# Antibody variants against a Schistosoma DUF6451 domain-containing protein

Target sequence: MEDVKTFTYLGSMIDERGGSDADVKARTSKARATYLQLRNVWNSEQLSTNTRVRIFNTNVKTVLLYGAETWRTTKAIIQKIQMFINSCLRKILQIRWPNTINNNVLWERTNQIPVEEEIRRKRWKWIGHT

Starting antibody Fv: VH: QVQLQQSGPRLVRPSQTLSLTCAISGDSVSSKYNPWSWIRQSPSRGLEWLGRTFFASKWYNDYAVSVKSRITVNPDTSRNQFTLQLNSVTPEDTALYYCARGLWEYFVDVFAYWGQGTLVTVSS VL: QSALTQPASVSGSPGQSITISCTGTSSDIGDDEPVTWYQQHPDKAPKVLLYYNDERPSGVSSRFSGSKSGNTASLTISGLQAEDQADYHCSSETRNDQEVFGGGTKLTVL

In silico complex, binder last:
């Protein structure tokens, strides 16, 4: 077998059983880039935390979860999505060491639910609207 | 396959600008959502990320806090390369400099492809 | 200094297992801040050894494994071989949107 390290980085890092692979791949890299391009919003002293979270939901989380009701995602992919969202939300709330909060408090303060539950609710609504 | 080839001077005088170039083959510098970074290494500091550029809706930059006031990382789409400029260098900027292409797909955050390294000495 | 703390050196004999630690704050290496490990042989650029705490790229031996508990990540090398003698670096993206590395660990195989 040829040495495929350079292009199999993507393949070996990703479980292909996760559904629409190209779509998930593009959305996850886009979500990180979108978060970073909005850094001035997250650092603004003029915007409330609630406004920052609303902008995150509309611009980053929407991009990330578009079409998620149709995904065949593994638990591992869902966990990575959840970790990314949690990390972004802690940055937005400016939760930095030594200050810490657990995920339940984080989600309460940001009006969020676990990603797995969000995807389940999107699937239920999609099926029920015929 | 992605390859990165570095070029630039090995000796820079204090207070001058250090400029390095990283030429890319096997990928486009303007490919969306792919970070292009500079990282340096010295015995006293180890590996140290300096900054990156990436293309999305437009070009964006992120810089390490320690060098933010002195650094610029720029793409050159016509030559398919990106550059480092570090102003007002001191002997503390003496290091082995690497360019690197990162991967952000599937929430990965790694420096997957590295240039060959350029040892830059800052001295009179 | 380095946001991530590693031991400066570790050593082991062929066939043994060794573990290299990487410790930081919850902002640098907490539950939602995944760790990458790099291996660097002399005069070579680093290469990815593990990503996302414990996942291996294609071509990396299963002798390399990772874990993370609390704010400490660990790289374990089992069945130590002479070619494992190298520098090992951990890294993460912090909540301050910085890419950071540990100070590095020199592994000597005796």
């Amino acid at each position: 077998m040829e040495d495929v390290k350079t292009f199999t980085y993507l393949g070996s890092m990703i479980d292909e059983r996760g559904g629409s692979d190209a779509d998930v791949k593009a959305r996850t890299s886009k979500a990180r880039a979108t978060y970073l391009q909005l850094r001035n919003v997250w650092n603004s002293e003029q915007l409330s935390t609630n406004t920052r979270v609303r902008i995150f939901n509309t611009n980053v989380k929407t991009v990330l979860l578009y079409g998620a009701e149709t995904w065949r995602t593994t638990k591992a992919i869902i966990q990575k999505i959840q970790m990314f969202i949690n990390s972004c939300l802690r940055k937005i709330l400016q939760i930095r060491w030594p200050n810490t909060i657990n995920n339940n408090v984080l989600w309460e303060r940001t009006n969020q639910i676990p990603v797995e539950e969000e995807i389940r609710r999107k699937r239920w609504k999609w099926i029920g609207h015929t | 396959q992605v390859q990165l080839q570095q070029s630039g001077p090995r000796l820079v005088r204090p207070s001058q600008t250090l400029s390095l170039t990283c030429a890319i083959s096997g990928d486009s510098v303007s490919s969306k959502y792919n970070p292009w970074s500079w990282i340096r290494q010295s015995p006293s500091r180890g590996l140290e990320w300096l900054g990156r550029t990436f293309f999305a809706s437009k070009w964006y930059n992120d810089y390490a806090v320690s060098v933010k006031s002195r650094i610029t990382v720029n793409p050159d789409t016509s030559r398919n390369q990106f550059t480092l400029q570090l102003n007002s260098v001191t002997p503390e900027d003496t290091a082995l400099y690497y360019c690197a292409r990162g991967l952000w797909e599937y929430f990965v955050d790694v420096f997957a492809y590295w240039g060959q390294g350029t040892l830059v000495t800052v001295s009179s | 200094q380095s946001a991530l703390t590693q031991p400066a050196s570790v050593s082991g004999s062929p066939g043994q297992s060794i573990t290299i630690s990487c410790t930081g704050t919850s902002s640098d290496i907490g539950d939602d801040e995944p760790v990458t490990w790099y291996q660097q042989h002399p005069d070579k650029a680093p290469k990815v050894l593990l990503y996302y705490n414990d996942e291996r790229p294609s071509g990396v031996s299963s002798r390399f494994s990772g874990s993370k508990s609390g704010n400490t990540a660990s790289l374990t090398i089992s069945g130590l071989q002479a070619e494992d003698q190298a520098d090992y670096h951990c890294s993460s993206e912090t909540r301050n949107d910085q890419e950071v590395f540990g100070g590095g660990t020199k592994l000597t195989v005796l």

The site was mostly helical. One stretch, from Asp21 to Arg39, presented Ala33 and Leu36 among the basic Lys25, Arg32 and Arg39. Another, from Ile77 to Lys91, placed Met83 and Phe84 between Lys80 and Arg90, with Leu64 and the loop residue Trp97 also contributing.

Antibody residues are marked HC (heavy chain) or LC (light chain) and numbered sequentially along each chain; unmarked residues belong to the target. All structures and outcomes here were predicted by a model and have not been verified by measurement. Each candidate was compared with the template, the best design up to that point.

## Candidate 1

The first swaps were HC Tyr60 to Asp in CDR-H2 and LC Asp97 to Asn in CDR-L3. The tyrosine had rested against Gln37, and the aspartate had formed salt bridges with Arg39 and Lys91.

The candidate came out ahead in the prediction and became the template. HC Asp60 kept the Gln37 contact and paired with Arg39, while LC Asn97 lay against Leu36. Arg39 may have been better served by an acid on the heavy chain, although neither swap was tested alone.

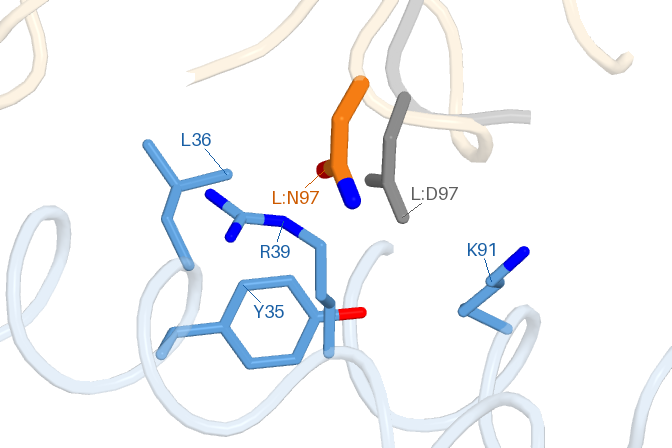
LC Asp97 to Asn, with the old side chain gray, the new one orange, and target Tyr35, Leu36, Arg39 and Lys91 blue. These views use one predicted model apiece and draw its polar contacts as dashes; some don't hold up in repeat predictions, and the text doesn't count them.

## Candidate 2

HC Ser57 to Thr in CDR-H2 was paired with LC Pro34 to Asp in CDR-L1. The serine had hydrogen-bonded to Gln37, and the proline had touched Met83.

These swaps were expected to reduce affinity sharply. HC Thr57 still bonded to Gln37, but LC Asp34 only grazed Met83, and LC Tyr52 lost that methionine too. Replacing a rigid, nonpolar ring with a charge beside Met83 was a plausible cause.

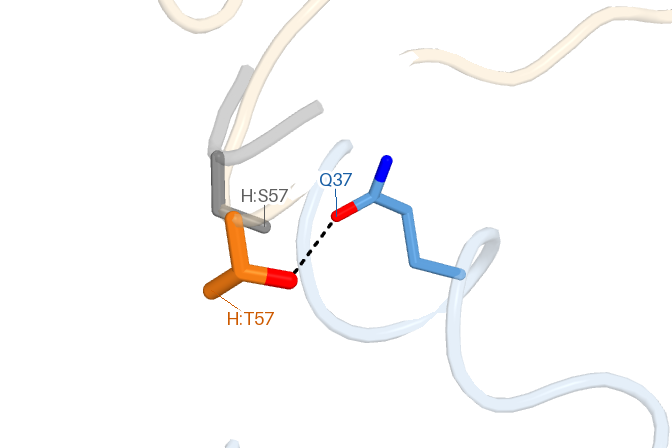
HC Ser57 to Thr, beside target Gln37.

## Candidate 3

Both swaps lay in CDR-H2: HC Ser57 to Asp and HC Asp60 back to Tyr. Each old residue had contacted Gln37, and the aspartate had also paired with Arg39.

The prediction put this candidate far behind. Both new residues reached Gln37, but the Arg39 salt bridge was gone, as were the Gln37 contacts of HC Phe54 and HC Lys58. An acid at HC position 57 apparently could not stand in for one at 60.

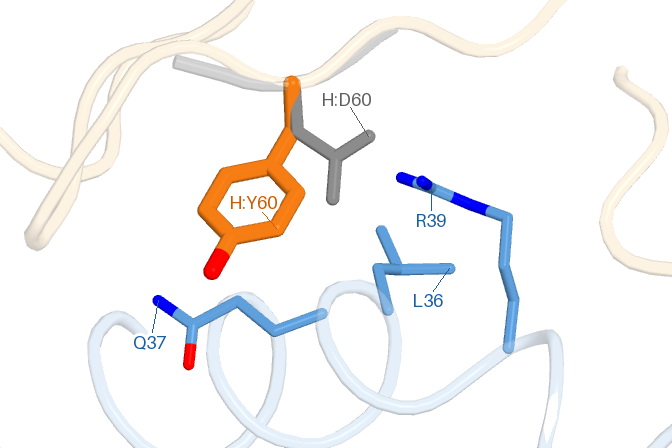
HC Asp60 to Tyr, with target Leu36, Gln37 and Arg39.

## Candidate 4

This candidate combined HC Tyr113 to Met in CDR-H3 with LC Glu93 to Arg in CDR-L3. The tyrosine had leaned on Tyr9, and the glutamate had formed a salt bridge with Arg32.

It came out behind in the prediction. HC Met113 touched Phe7 instead, LC Arg93 set a positive charge beside Arg32, and the backbone of HC Phe107 lost its hydrogen bond to that arginine. Charge repulsion probably contributed.

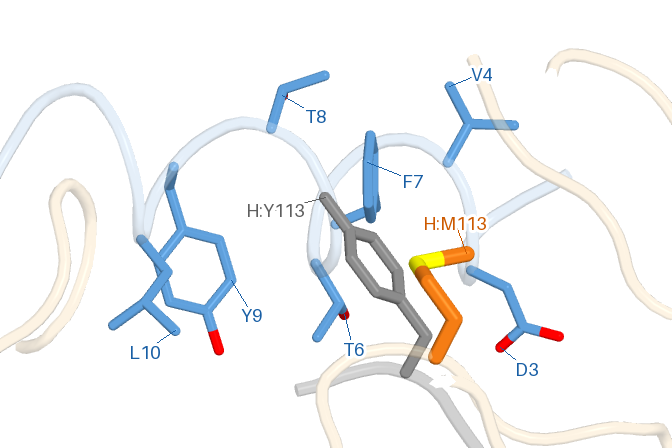
HC Tyr113 to Met, near target Thr6, Phe7 and Tyr9.

## Candidate 5

HC Arg101 to Thr changed a CDR-H3 residue with no lasting target contact. LC Asp32 to Trp changed a CDR-L1 residue that had fitted against Met83, Asn86 and Ser87, hydrogen-bonding to Asn86 and pairing with Arg90.

Together they were expected to reduce affinity. HC Thr101 stayed clear of the target, and LC Trp32 lay against Arg90 with no charge to offer it. The antibody shifted, perhaps because the bulky ring did not fit where the aspartate had.

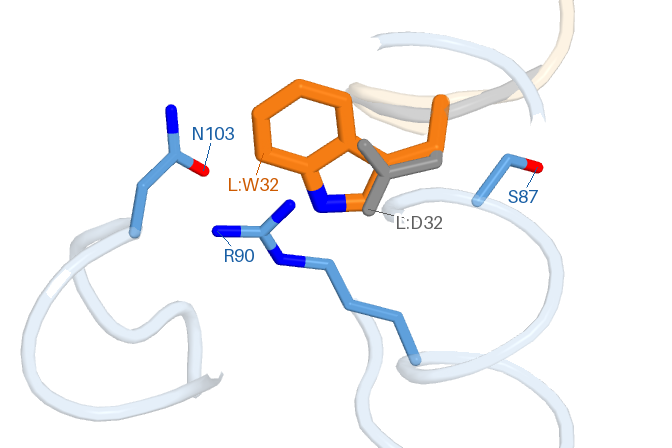
LC Asp32 to Trp, with the old binder overlaid on the new pose, near target Ser87, Arg90 and Asn103.

## Candidate 6

The swaps were HC Arg52 to Lys in CDR-H2 and HC Phe107 to Trp in CDR-H3. The arginine had only brushed Leu36, whereas the phenylalanine had nestled among Thr28, Ala31, Leu64, Ile81 and Phe84, its backbone bonded to Arg32.

This pair fell behind in the prediction. HC Trp107 kept the backbone bond but lay against Arg32, Met83 and Phe84 in an altered pose, and HC Lys52 sat near the like-charged Arg32. The hydrophobic pocket may have been too small for tryptophan.

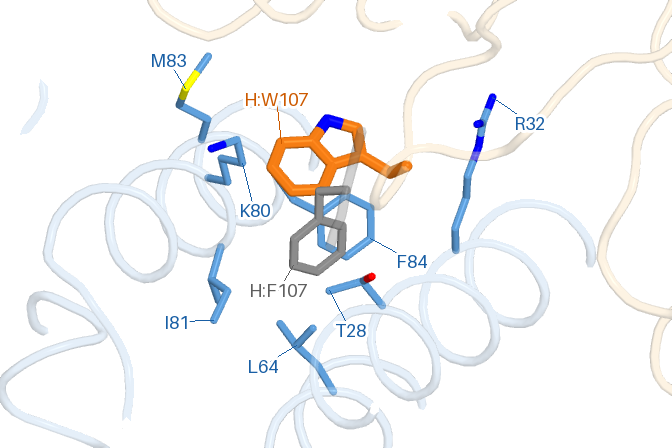
HC Phe107 to Trp, among target Thr28, Arg32, Leu64, Ile81, Met83 and Phe84.

## Candidate 7

LC Asp31 to Val in CDR-L1 accompanied LC Glu55 to Tyr in CDR-L2. The aspartate had hardly reached Met83, while the glutamate had formed salt bridges with Arg17 and Lys80.

Lower affinity was expected. Neither new side chain held a contact with the target, and HC Asp109 lost its pairing with Arg32. Removing two acids probably weakened the charge match to this basic surface.

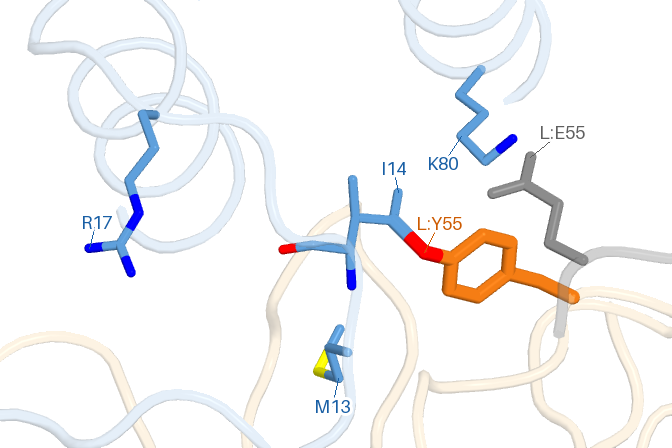
LC Glu55 to Tyr, with target Met13, Ile14, Arg17 and Lys80.

## Candidate 8

HC Lys58 to Asp in CDR-H2 was tried with LC Arg56 to Lys in CDR-L2. The lysine had bonded to Gln37 through its backbone, and the arginine had made no consistent contact.

The prediction was about level, so the template stayed. HC Asp58 kept the backbone bond and LC Lys56 remained out of contact, suggesting that neither side chain mattered much here.

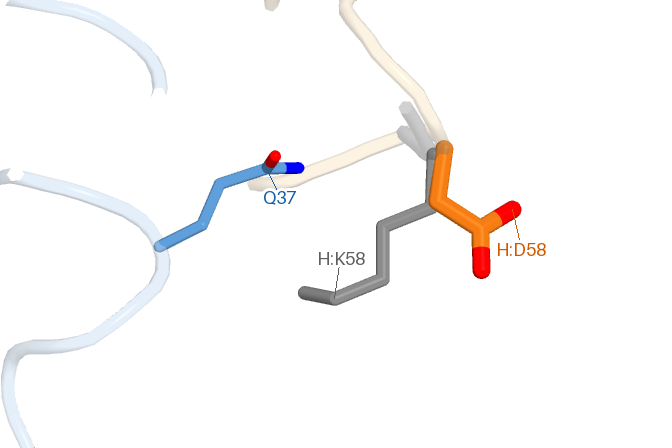
HC Lys58 to Asp, beside target Gln37.

## Candidate 9

A single swap, LC Pro57 to Asp, replaced a CDR-L2 residue that had rested on Met13.

It was expected to enhance affinity and was carried into the template. LC Asp57 had no stable partner on the target, and LC Tyr51 lost its contact with Ile14. The gain belonged to this swap, but the contacts did not explain it.

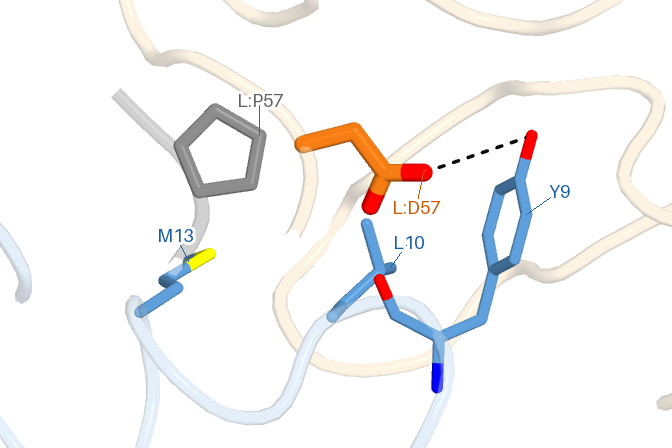
LC Pro57 to Asp, with target Tyr9, Leu10 and Met13.

## Candidate 10

HC Leu103 to Phe in CDR-H3 came with LC Glu33 to Ile in CDR-L1. The leucine had skimmed Tyr9, and the glutamate had hydrogen-bonded to Ser87.

Predicted affinity was essentially unchanged, and the template was retained. HC Phe103 reached Phe7, LC Ile33 lost the Ser87 bond, and the backbone bond to Arg32 passed from HC Phe107 to HC Val108. Small gains and losses may have cancelled.

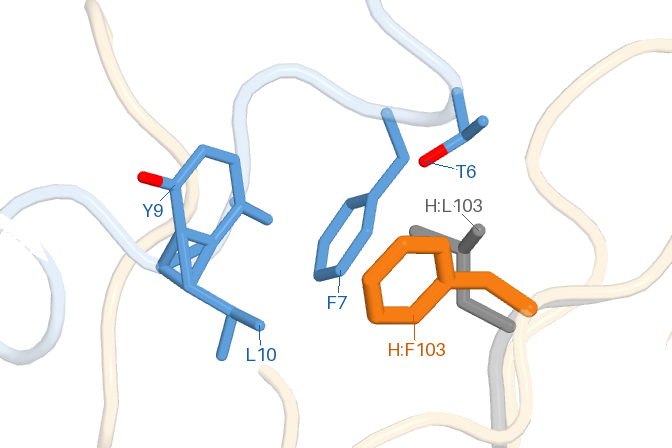
HC Leu103 to Phe, near target Thr6, Phe7, Tyr9 and Leu10.

## Candidate 11

The swaps here were HC Phe54 to Tyr in CDR-H2 and LC Glu55 to Asp in CDR-L2. The phenylalanine had covered Ala33, Leu36 and Gln37, and the glutamate had paired with Lys80.

The candidate came out about even in the prediction and was not adopted. HC Tyr54 gave up Ala33 but hydrogen-bonded to Arg39, plausibly a fair trade. LC Asp55 still reached Lys80, so either acid seemed adequate.

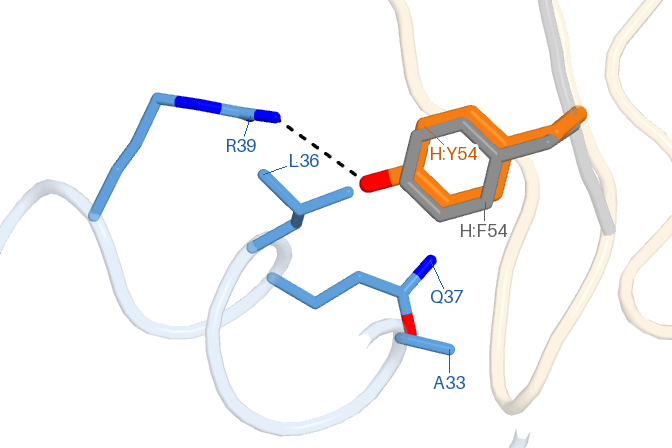
HC Phe54 to Tyr, with target Ala33, Leu36, Gln37 and Arg39.

## Candidate 12

HC Phe54 to Leu was combined with HC Leu103 to Phe. The old CDR-H2 ring had contacted Ala33, Leu36 and Gln37, while the CDR-H3 leucine had scarcely met Tyr9.

This combination came out ahead in the prediction and became the template. Neither new residue kept a regular target contact, but HC Trp104 gained packing against Ser29, and HC Lys58 and HC Tyr106 exchanged backbone bonds for packing at Gln37 and Thr28, respectively. The benefit may have come indirectly, as the loops resettled, and could not be assigned to either swap.

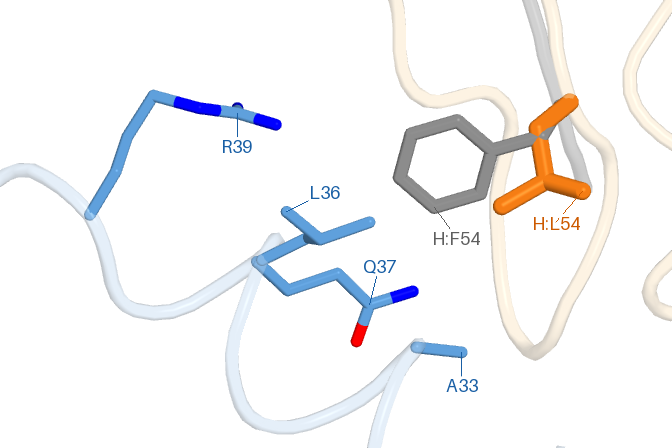
HC Phe54 to Leu, with target Ala33, Leu36, Gln37 and Arg39.

## Candidate 13

HC Tyr33 to Gly in CDR-H1 was joined by LC Asp32 to Tyr in CDR-L1. The tyrosine had lain across Ser29, Lys30 and Ala33. The aspartate had touched Met83, Asn86 and Ser87 and paired with Arg90.

A large reduction in affinity was expected. The antibody could not be placed reliably, so no new contacts could be read. Disturbing both helical stretches at once may have left too little to position it.

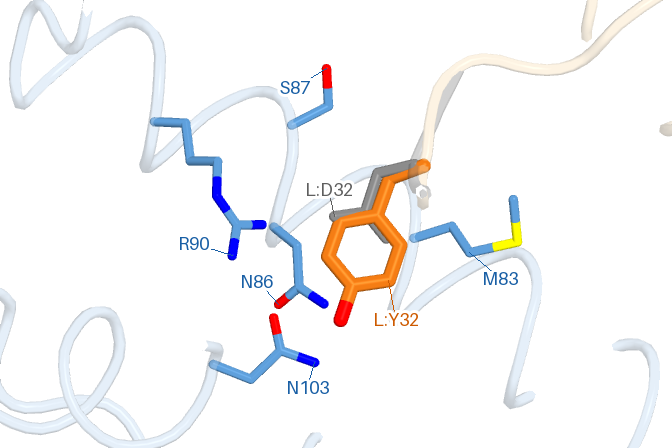
LC Asp32 to Tyr, overlaid on the earlier design's pose, with target Met83, Asn86, Ser87 and Arg90.

## Candidate 14

This candidate carried HC Tyr106 to Trp in CDR-H3 and LC Tyr52 to Ala in CDR-L2. The HC tyrosine had sat among Val24, Lys25, Thr28, Ile77 and Lys80, and the LC tyrosine against Lys80 and Met83.

It finished far behind in the prediction. HC Trp106 kept its neighbours except Ile77, while LC Ala52 lost Met83 and hardly reached Lys80. Lost aromatic cover, a poorer fit for the larger ring, or both could have been responsible.

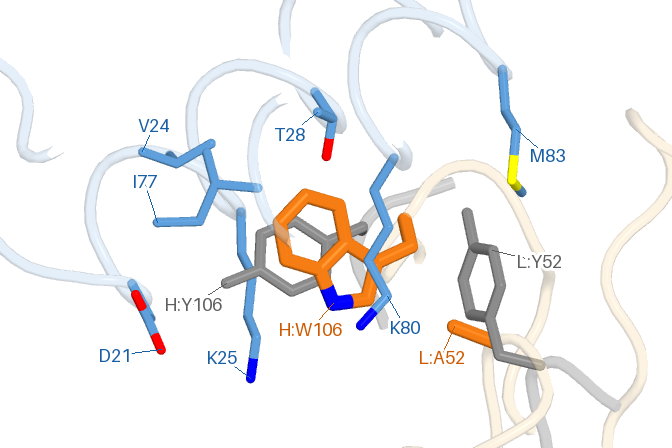
HC Tyr106 to Trp and LC Tyr52 to Ala, with target Val24, Lys25, Thr28, Ile77, Lys80 and Met83.

## Candidate 15

The same positions took different swaps, HC Tyr106 to Ser and LC Tyr52 to Asp. The first ring had spanned the two helical stretches, and the second had covered Lys80 and Met83.

These changes were expected to reduce affinity greatly. HC Ser106 had no lasting hold on the target, and HC Phe107 lost Leu64. LC Asp52 formed a salt bridge with Lys80, which apparently could not make up for the missing aromatic packing.

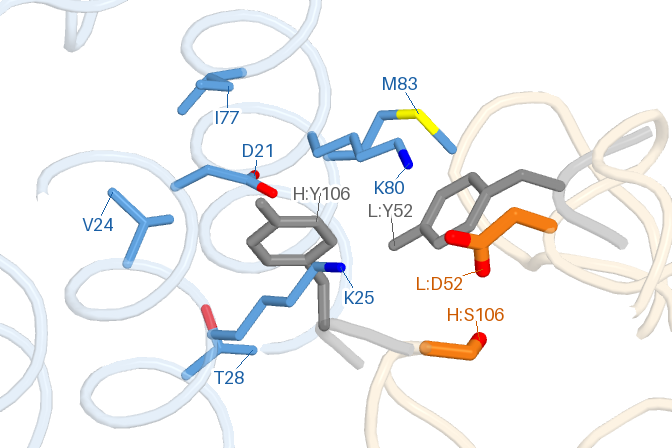
HC Tyr106 to Ser and LC Tyr52 to Asp, with target Val24, Lys25, Thr28, Ile77, Lys80 and Met83.

## Candidate 16

HC Tyr106 to Gly was paired with LC Asp32 to Tyr. The tyrosine had reached from Val24, Lys25 and Thr28 to Ile77 and Lys80, and the aspartate had met Met83, Asn86, Ser87 and Arg90.

The candidate came out far behind in the prediction, with no dependable binding arrangement. Losing both the ring and the acid facing Arg90 was a likely reason, and glycine may also have loosened CDR-H3.

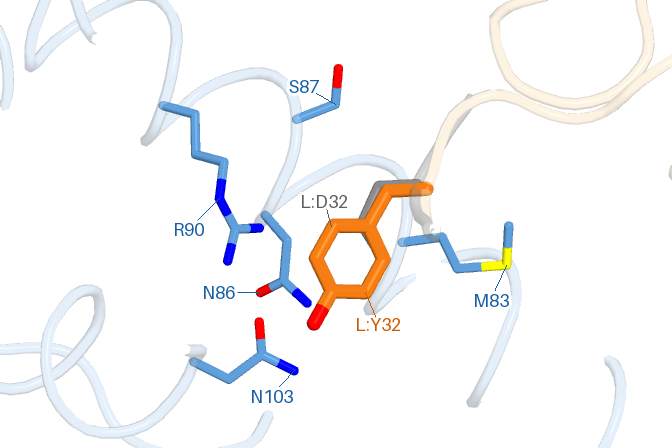
LC Asp32 to Tyr, superimposed on the earlier design's pose, near target Met83, Asn86, Ser87 and Arg90.

## The best design and what the predictions favored

Candidate 12 was the best overall, far ahead of the start in the prediction and with a confidently modelled interface. It carried HC Phe54 to Leu, HC Tyr60 to Asp, HC Leu103 to Phe, LC Pro57 to Asp and LC Asp97 to Asn.

Final sequence: VH: QVQLQQSGPRLVRPSQTLSLTCAISGDSVSSKYNPWSWIRQSPSRGLEWLGRTLFASKWDNDYAVSVKSRITVNPDTSRNQFTLQLNSVTPEDTALYYCARGFWEYFVDVFAYWGQGTLVTVSS VL: QSALTQPASVSGSPGQSITISCTGTSSDIGDDEPVTWYQQHPDKAPKVLLYYNDERDSGVSSRFSGSKSGNTASLTISGLQAEDQADYHCSSETRNNQEVFGGGTKLTVL

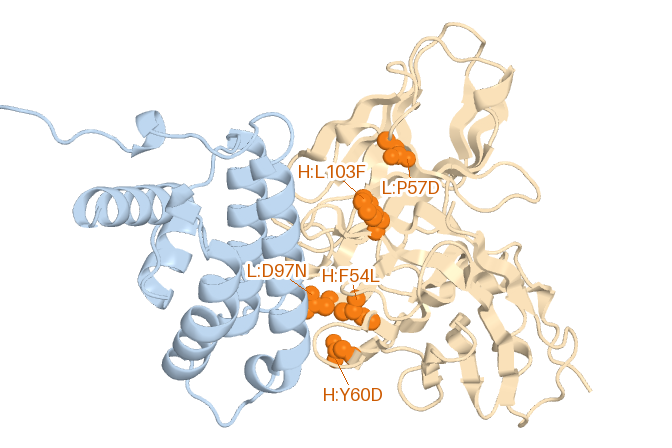
The final complex, with the target pale blue, the binder pale orange and side chains that differ from the start as orange spheres.

The predictions favored an aromatic centre. HC Phe107 sat against Leu64, Ile81 and Phe84, HC Tyr106 spanned the helical stretches, and HC Trp104 and HC Tyr33 covered the surface around Ser29 and Ala33. LC Tyr52 and the nonpolar LC Pro34 covered Met83.

Around that centre, they favored acids facing the target's basic residues: HC Asp60 and HC Asp62 at Arg39, HC Glu105 at Lys25, LC Glu93 and LC Glu99 at Arg32, LC Asp32 at Arg90, and either Glu or Asp at LC position 55 for Lys80. Away from direct contact, they preferred LC Asp57 and the pairing of HC Leu54 with HC Phe103.

Most swaps came in pairs, so the lessons for single positions remained inferences. With that caution, the predictions argued against enlarging the rings at HC positions 106 and 107, removing those of HC Tyr33, HC Tyr106 or LC Tyr52, replacing LC Asp32 or LC Glu55 with an aromatic, putting an acid in place of LC Pro34, and facing Arg32 with a positive charge at LC position 93.